Scientist: The surface this nanobody covers is a largely hydrophobic stretch of helix and the neighbouring strand on an ASCH domain-containing protein from Chloroflexota.

The target sequence is MNDPVAYLDAIKLRLIASPIIAEYRIVKERATRTDGYLRVRATLVNGDSLELVEAFERGRSEIVVLDYRHQWMDAVQSRLRRRWDGAPHHPELSGFPHHVHAENEEHVIAGHPMSILAILDELERLT

The starting nanobody is DVQLVESGGGLVQPGGSLRLSCAASESIFKGNTMAWYRQGPGEQRELVAVINVYGNTFYADSVKGRFTISRDNAKNMVYLLMSNLRPEDTAVYYCNRYNSTPWGQGTQVTVSS

Folding the sequences together gives this model.
């Protein structure tokens, strides 16, 4: 599948079907025949907060993730549990520019490109 | 036995409204994301609307703004309020757990002048 409109729908359906998402709000969405963007704020069933941001485009046979920033905070939004992004802040890490911030904003580990779909799969394993 | 019972279909004029109901067994309904699907003549079954246990909803583009899915968790019921109906909405409508089998008998909706 490489249709940005269908991909955006697939993300929304994944959010609704997820056993760990209590509720979510779409902050911004856009999809054309060539590209798309989604920003979502969610409350997890354990009370934690999750913000998901992905920009994507039509590839030859699949969707290509252009950029992302996903952030998982505790229930009162004072402590970072994880952040995944492709920002060029840590060129020394394996997998630059992709990286994961763990526990607090000062802990950074090497990451991999992460779609919203992949984040939801990962969080369902961790929680 | 009967685990999914769709009802409320019928013949209606374009622009009209219908309210579909789905009675589901507790095993199908409780704790599960529920959906309405439809299948028109010679067409594949397609997703119409989805609702999870928390009330979050999704709608196919073809029905957004015209259809409303809802659920009554105490009665194990799912509903589809259809407004401003069009001939293209003519189909057999099915209720089920999202992405699950088997199917009920469905309820026929026919929109014609």
């Amino acid at each position: 599948m490489n249709d940005p409109v269908a991909y955006l729908d697939a993300i929304k359906l994944r959010l609704i079907a997820s056993p760990i998402i209590a509720e979510y709000r779409i902050v911004k969405e856009r999809a054309t025949r060539t590209d798309g963007y989604l920003r979502v704020r969610a409350t997890l069933v354990n009370g934690d907060s999750l913000e998901l941001v992905e920009a994507f485009e039509r590839g030859r046979s699949e969707i290509v993730v252009l950029d992302y920033r996903h952030q998982w905070m505790d229930a009162v939004q004072s402590r970072l549990r994880r952040r995944w992004d492709g920002a060029p802040h840590h060129p020394e890490l394996s997998g630059f520019p992709h990286h994961v911030h763990a526990e607090n904003e000062e802990h950074v580990i090497a990451g991999h490109p992460m779609s919203i779909l992949a984040i939801l799969d990962e969080l369902e394993r961790l929680t | 036995d009967v685990q999914l019972v769709e009802s409320g279909g019928g013949l209606v004029q374009p622009g009209g409204s219908l309210r579909l109901s789905c009675a589901a067994s507790e095993s199908i309904f409780k704790g599960n994301t529920m959906a309405w699907y439809r299948q028109g003549p010679g067409e594949q079954r397609e997703l119409v609307a989805v609702i999870n246990v928390y009330g979050n909803t999704f709608y196919a583009d073809s029905v957004k703004g015209r259809f409303t899915i809802s659920r009554d968790n105490a009665k194990n019921m799912v509903y589809l309020l259809m407004s401003n109906l069009r001939p293209e909405d003519t189909a057999v409508y099915y209720c089920n757990r999202y992405n699950s089998t088997p199917w009920g008998q469905g309820t026929q909706v026919t929109v014609s002048s």

Colleague: CDR2 supplies most of the contacts, helped by CDR3 and the framework. Numbering runs sequentially along each chain, without an antibody scheme. All structures and binding effects here are computed, and only experiments could confirm them.

Scientist: In the binder's CDR2, T57 grazes target I16 and Y24, while F58 rests against target D9, K12 and L13. Tell me if T57V/F58D compromises predicted binding.

Colleague: Yes, severely, and the candidate has no reliable bound position. Aspartate removes an aromatic cover from target L13 and brings negative charge near D9. That is a plausible cause, though the substitutions aren't separated.

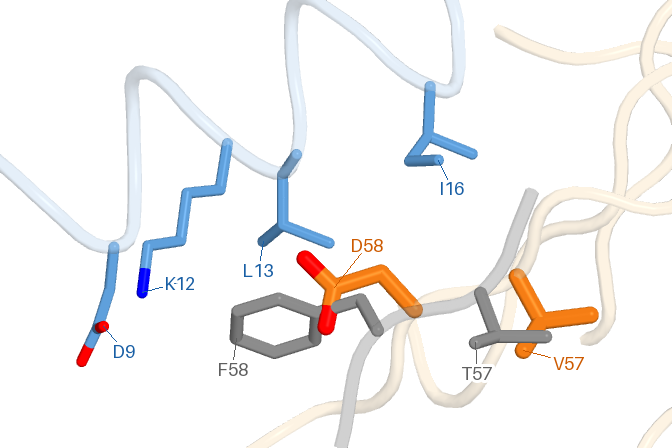
F58D and T57V near target D9, K12, L13 and I16, with old side chains gray, new ones orange and target residues blue. The close-ups each come from a single predicted structure, whose polar contacts are dashed; some don't hold up in repeat predictions, and the text doesn't count them.

Scientist: Binder N52 lies against target I16 and hydrogen-bonds to its backbone. Y98, in CDR3, covers target L13 and A17. Is N52L/Y98D modelled to bind more tightly or more loosely than the running best?

Colleague: Far more loosely, with its placement uncertain. Leucine's side chain cannot hydrogen-bond, and aspartate puts a charge beside a greasy helix face. Either could be responsible.

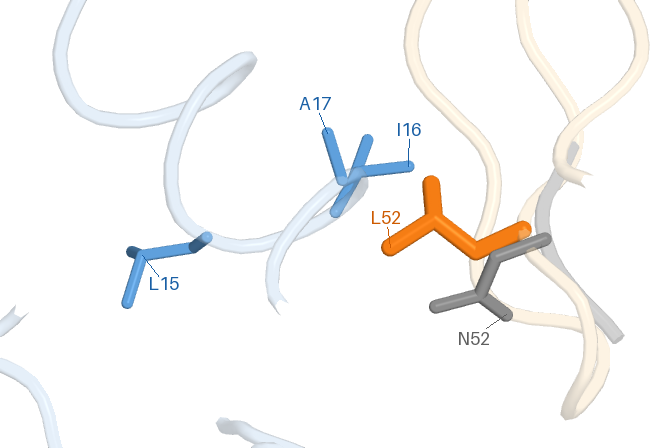
N52L, laid onto the earlier design's pose, with target L15, I16 and A17.

Scientist: Binder V50 touches target I16, and Y54 sits against target I21, A22 and V45. Is V50A/Y54W predicted to bind more strongly?

Colleague: No, much more weakly. Tryptophan keeps the tyrosine's partners, but alanine loses steady contact. Binder T33 gains a hydrogen bond to the target's I16 backbone, while binder N56 loses its bond to the A22 backbone. Lost packing or a loop shifted by the larger ring might explain it.

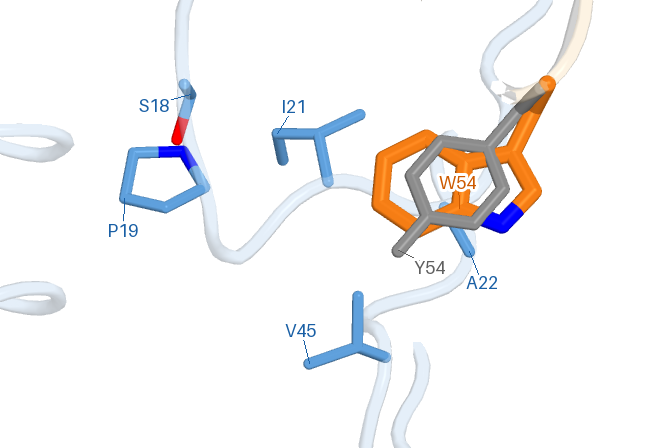
Y54W with target S18, P19, I21, A22 and V45.

Scientist: T33, in CDR1, brushes target I16 and A17. With T33L/N52T, which also replaces the asparagine bonded to target I16, is predicted binding tightened or loosened?

Colleague: Greatly loosened, and no dependable complex emerges. A longer side chain at 33 or a branched one at 52 may crowd target I16, but that is conjecture.

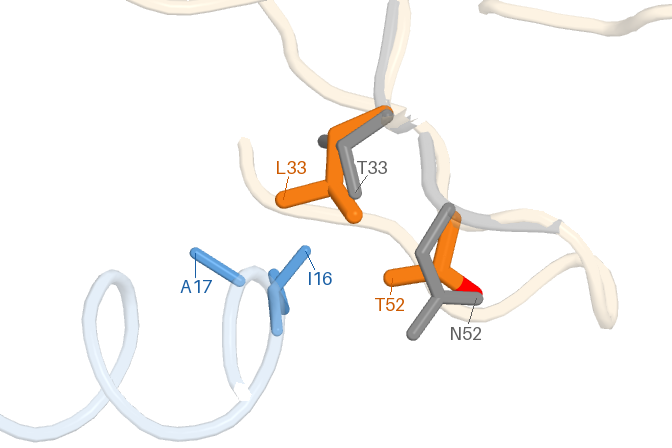
N52T and T33L, laid onto the earlier design's pose, with target I16 and A17.

Scientist: Binder N56 bonds to the backbone of target A22 and leans on Y24, while Y54 covers the patch around V45. What verdict would you give Y54K/N56F?

Colleague: Very unfavourable. Predicted binding falls sharply, and the binder's position is unclear. Losing both a ring on hydrophobic surface and a polar link to the strand probably leaves this edge poorly anchored.

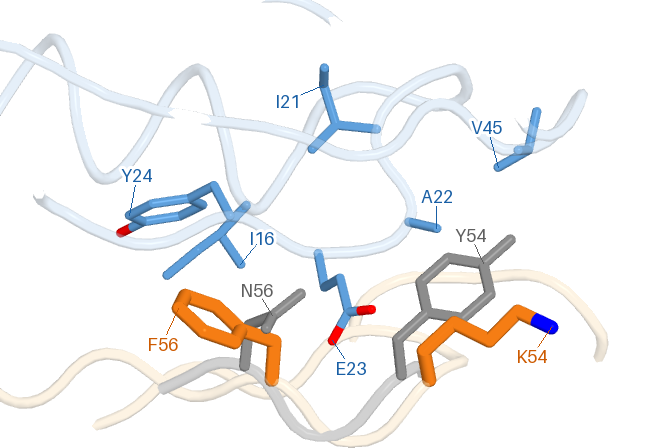
N56F and Y54K with target I16, I21, A22, E23, Y24 and V45.

Scientist: Binder T33 and T57 both skim target I16, with T33 also near A17 and T57 near Y24. Tell me if T33V/T57I compromises predicted binding.

Colleague: It doesn't; it strengthens it, and this candidate becomes the running best. Both contacts stay light, but binder V50 now reaches target L13. Trading hydroxyls for hydrocarbon while keeping the branched shape may suit this nonpolar surface, though neither substitution can take sole credit.

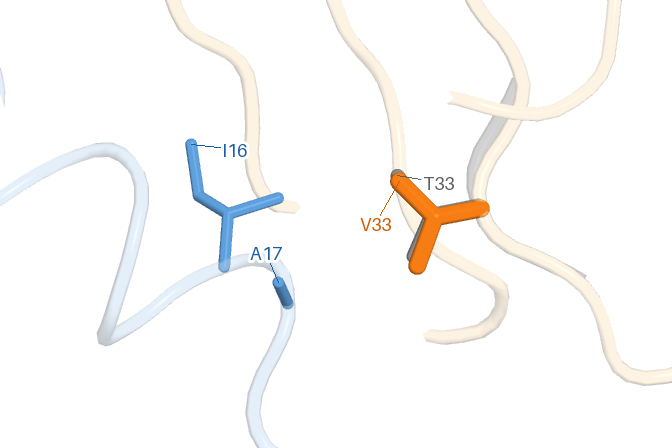
T33V with target I16 and A17.

Scientist: In that design, binder Y54 contacts target A22 and V45. Is Y54L expected to bind more tightly or more loosely?

Colleague: Much more loosely. Leucine keeps A22 but misses V45, and binder N56 comes away from target Y24. Hydrophobicity alone seems insufficient without the ring's reach and shape.

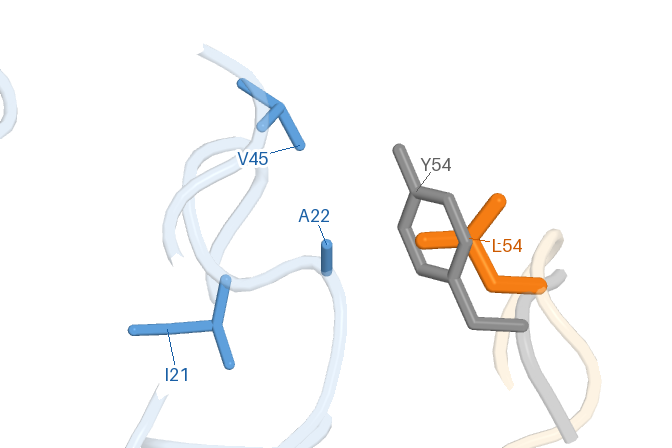
Y54L with target I21, A22 and V45.

Scientist: Binder N56 holds target A22 and Y24, and I57 lightly touches target I16 and Y24. Is N56R/I57S predicted to bind more strongly?

Colleague: No, far more weakly. Arginine stays against Y24 and bonds to its backbone instead of A22's, while serine only grazes I16. Binder V33 settles onto target A17, but Y54 loses target V45. The loop may be displaced, and the new hydrogen bond apparently doesn't compensate.

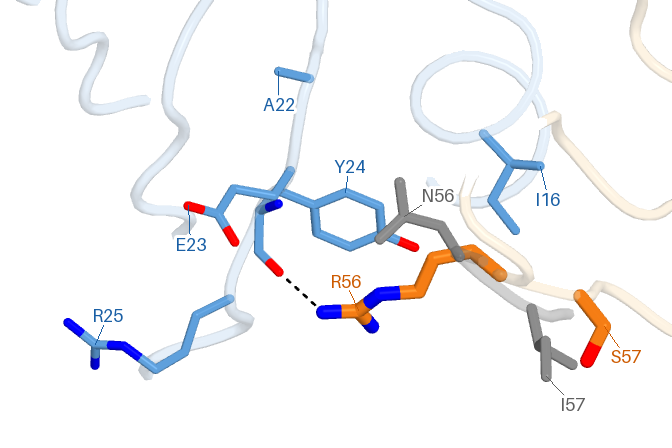
N56R and I57S with target I16, A22, E23, Y24 and R25.

Scientist: Binder N52 still bonds to target I16, and F58 lies over target D9 and L13. With N52D/F58W, is modelled binding tightened or loosened?

Colleague: Loosened considerably. Aspartate barely reaches I16, tryptophan retains only L13, and binder Y98 loses its own contact with L13. A charge beside the backbone or an oversized ring could be unseating the binder from the helix.

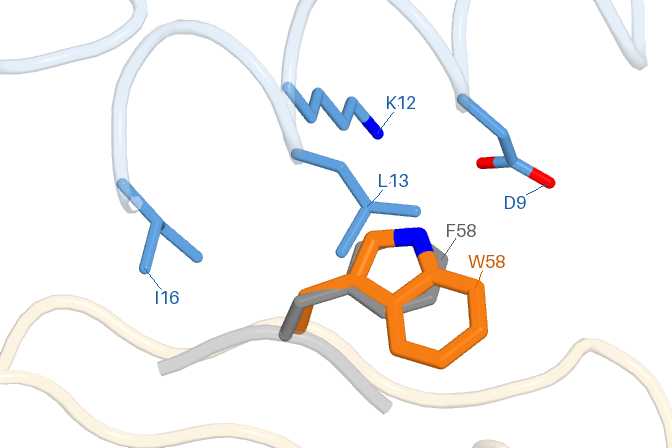
F58W with target D9, K12, L13 and I16.

Scientist: Binder V33 brushes target I16 and A17, whereas S100 in CDR3 has no lasting target contact. What is your verdict on V33T/S100G?

Colleague: Unfavourable; predicted binding goes down. Threonine makes the same light contacts and glycine makes no steady ones, so contacts don't explain it. The result fits a preference for valine at 33, but glycine could also make CDR3 floppier.

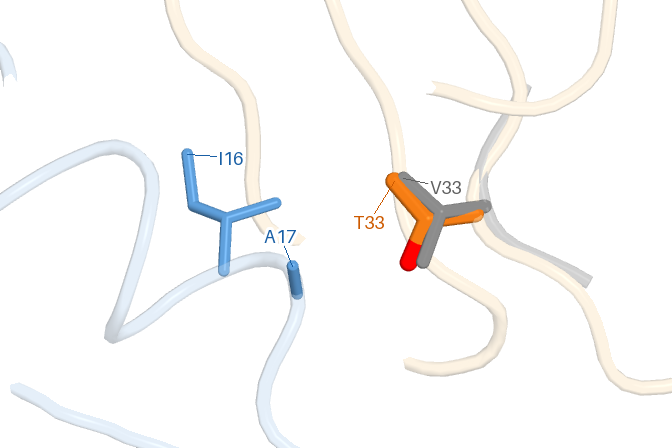
V33T with target I16 and A17.

Scientist: Tell me if N56G, replacing the binder side chain beside target A22 and Y24, compromises predicted binding.

Colleague: Yes, it does. Glycine gives up both the A22 hydrogen bond and the Y24 contact, and merely skims I16. Binder V33 gains contact with target A17, and V50 with I16, but closer helix packing seemingly cannot replace the hold on the strand.

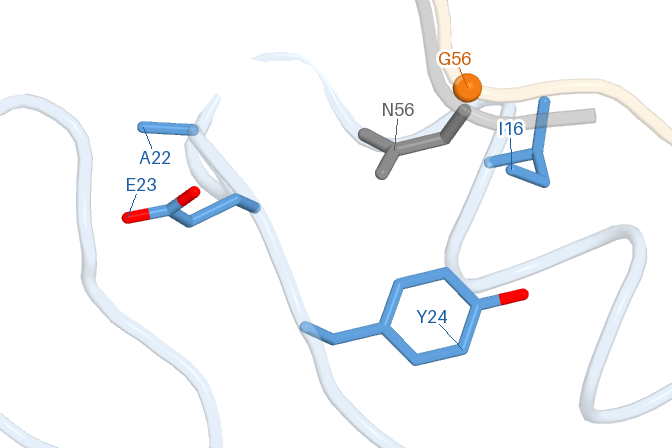
N56G with target I16, A22, E23 and Y24.

Scientist: Y54V replaces the binder ring that spans target A22 and V45. Is it modelled to bind more tightly or more loosely than the running best?

Colleague: More loosely. Valine only just reaches A22, and binder N56 loses its hydrogen bond there, suggesting that tyrosine also helps position its neighbour. The contacts don't show why valine costs less than leucine.

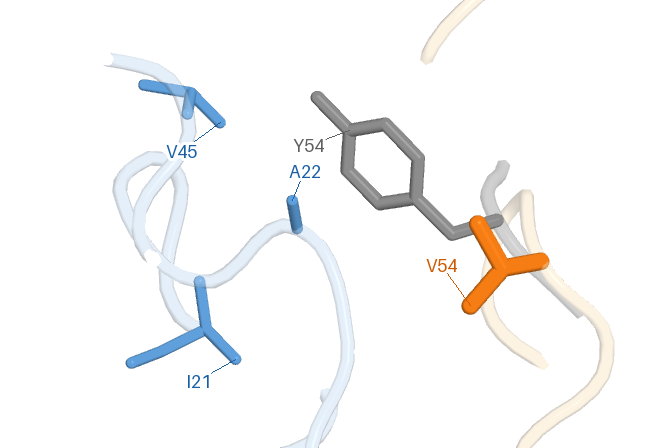
Y54V with target I21, A22 and V45.

Scientist: Is N56W, changing the binder's link to target A22 and Y24, predicted to bind more strongly?

Colleague: No, far more weakly, and it finds no convincing seat on the target. Tryptophan is probably too bulky to reproduce asparagine's close approach to the strand.

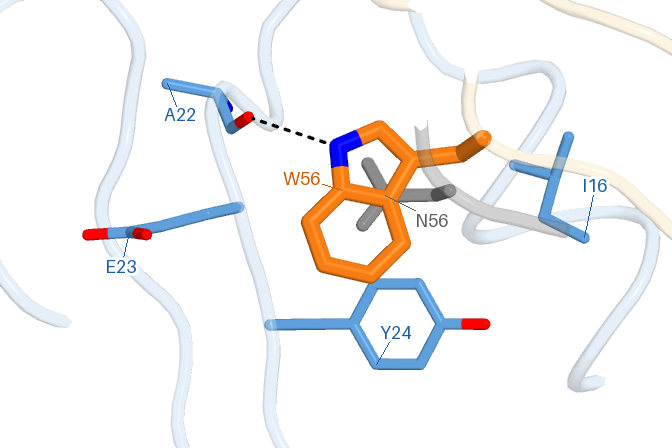
N56W with target I16, A22, E23 and Y24.

Scientist: With N56V, at that same binder position against target A22 and Y24, is predicted binding tightened or loosened?

Colleague: Loosened. Valine nestles against target I16 and Y24, but the A22 hydrogen bond is gone. Together with the other substitutions here, that suggests the site wants a compact polar group as well as packing.

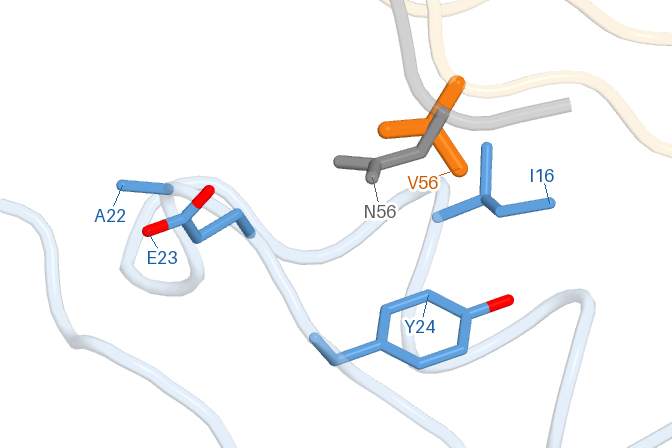
N56V with target I16, A22, E23 and Y24.

Scientist: Binder N52 has both its packing and its backbone hydrogen bond with target I16. What verdict would you give N52S?

Colleague: Favourable; predicted binding goes up, and S52 joins the running best. Serine loses the hydrogen bond and hardly touches I16, so the contacts don't account for the gain. Perhaps a small polar side chain lets the loop settle more comfortably. That bond looks dispensable, so its loss alone is unlikely to explain the earlier candidates changed at 52.

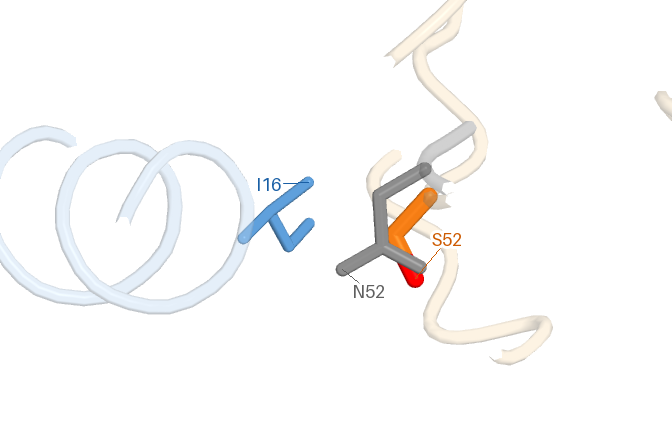
N52S with target I16.

Scientist: Neither binder V53 in CDR2 nor N99 in CDR3 touches the target consistently. Tell me if V53P/N99E compromises predicted binding.

Colleague: No, it improves it, and both substitutions are kept. Neither new residue makes steady contact, so the effect is presumably indirect. Proline might stiffen CDR2, or glutamate might help through overall charge.

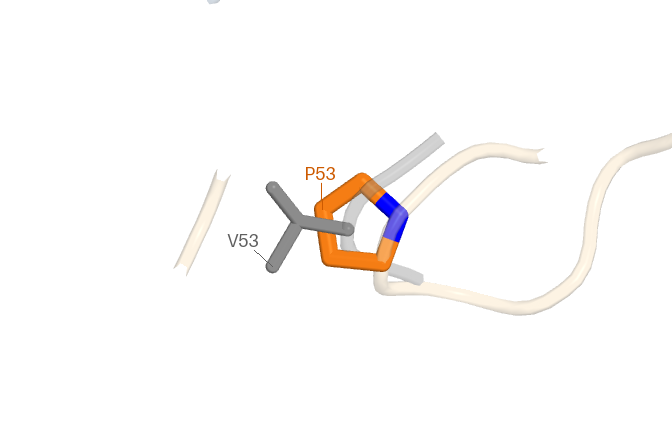
V53P, with no target residue close enough to be drawn.

Scientist: Which design comes out best overall?

Colleague: The one carrying T33V/N52S/V53P/T57I/N99E. It is predicted to bind far better than the start, with a confidently modelled interface.

Its sequence is DVQLVESGGGLVQPGGSLRLSCAASESIFKGNVMAWYRQGPGEQRELVAVISPYGNIFYADSVKGRFTISRDNAKNMVYLLMSNLRPEDTAVYYCNRYESTPWGQGTQVTVSS

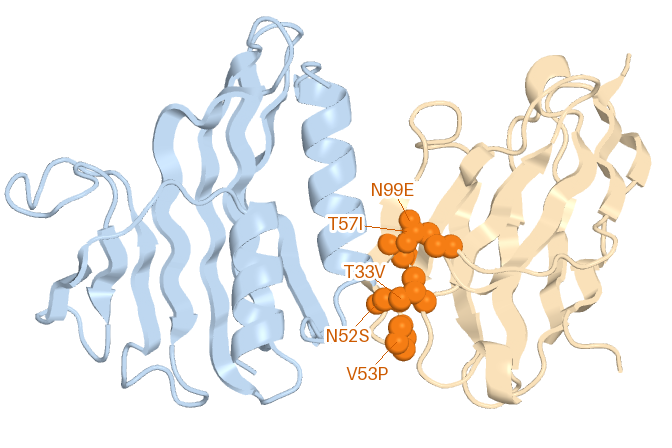
The final complex, with the target pale blue, the binder pale orange and side chains that differ from the start as orange spheres.

Scientist: What does this target want from a binder?

Colleague: On the helix, the predictions favour hydrophobic cover. Binder L47, V50, F58 and Y98 gather around target L13, with F58 extending to D9 and K12, Y98 to A17, and V33 meeting I16. Along the strand, they favour tyrosine at 54, against target A22, E23 and V45, and asparagine at 56, which in the final design bonds to the backbones of both A22 and Y24.

Around those anchors, they favour a small serine at 52 and, as pairs, V33 with I57 and P53 with E99. They argue against aliphatic replacements for Y54 and against bulky, nonpolar or absent side chains at 56. Aspartate at 58 or 98 also looks risky, though each appears only alongside another substitution. Binder D61 and K64 remain near like charges, target D9 and K12, and the value of changing them is untested.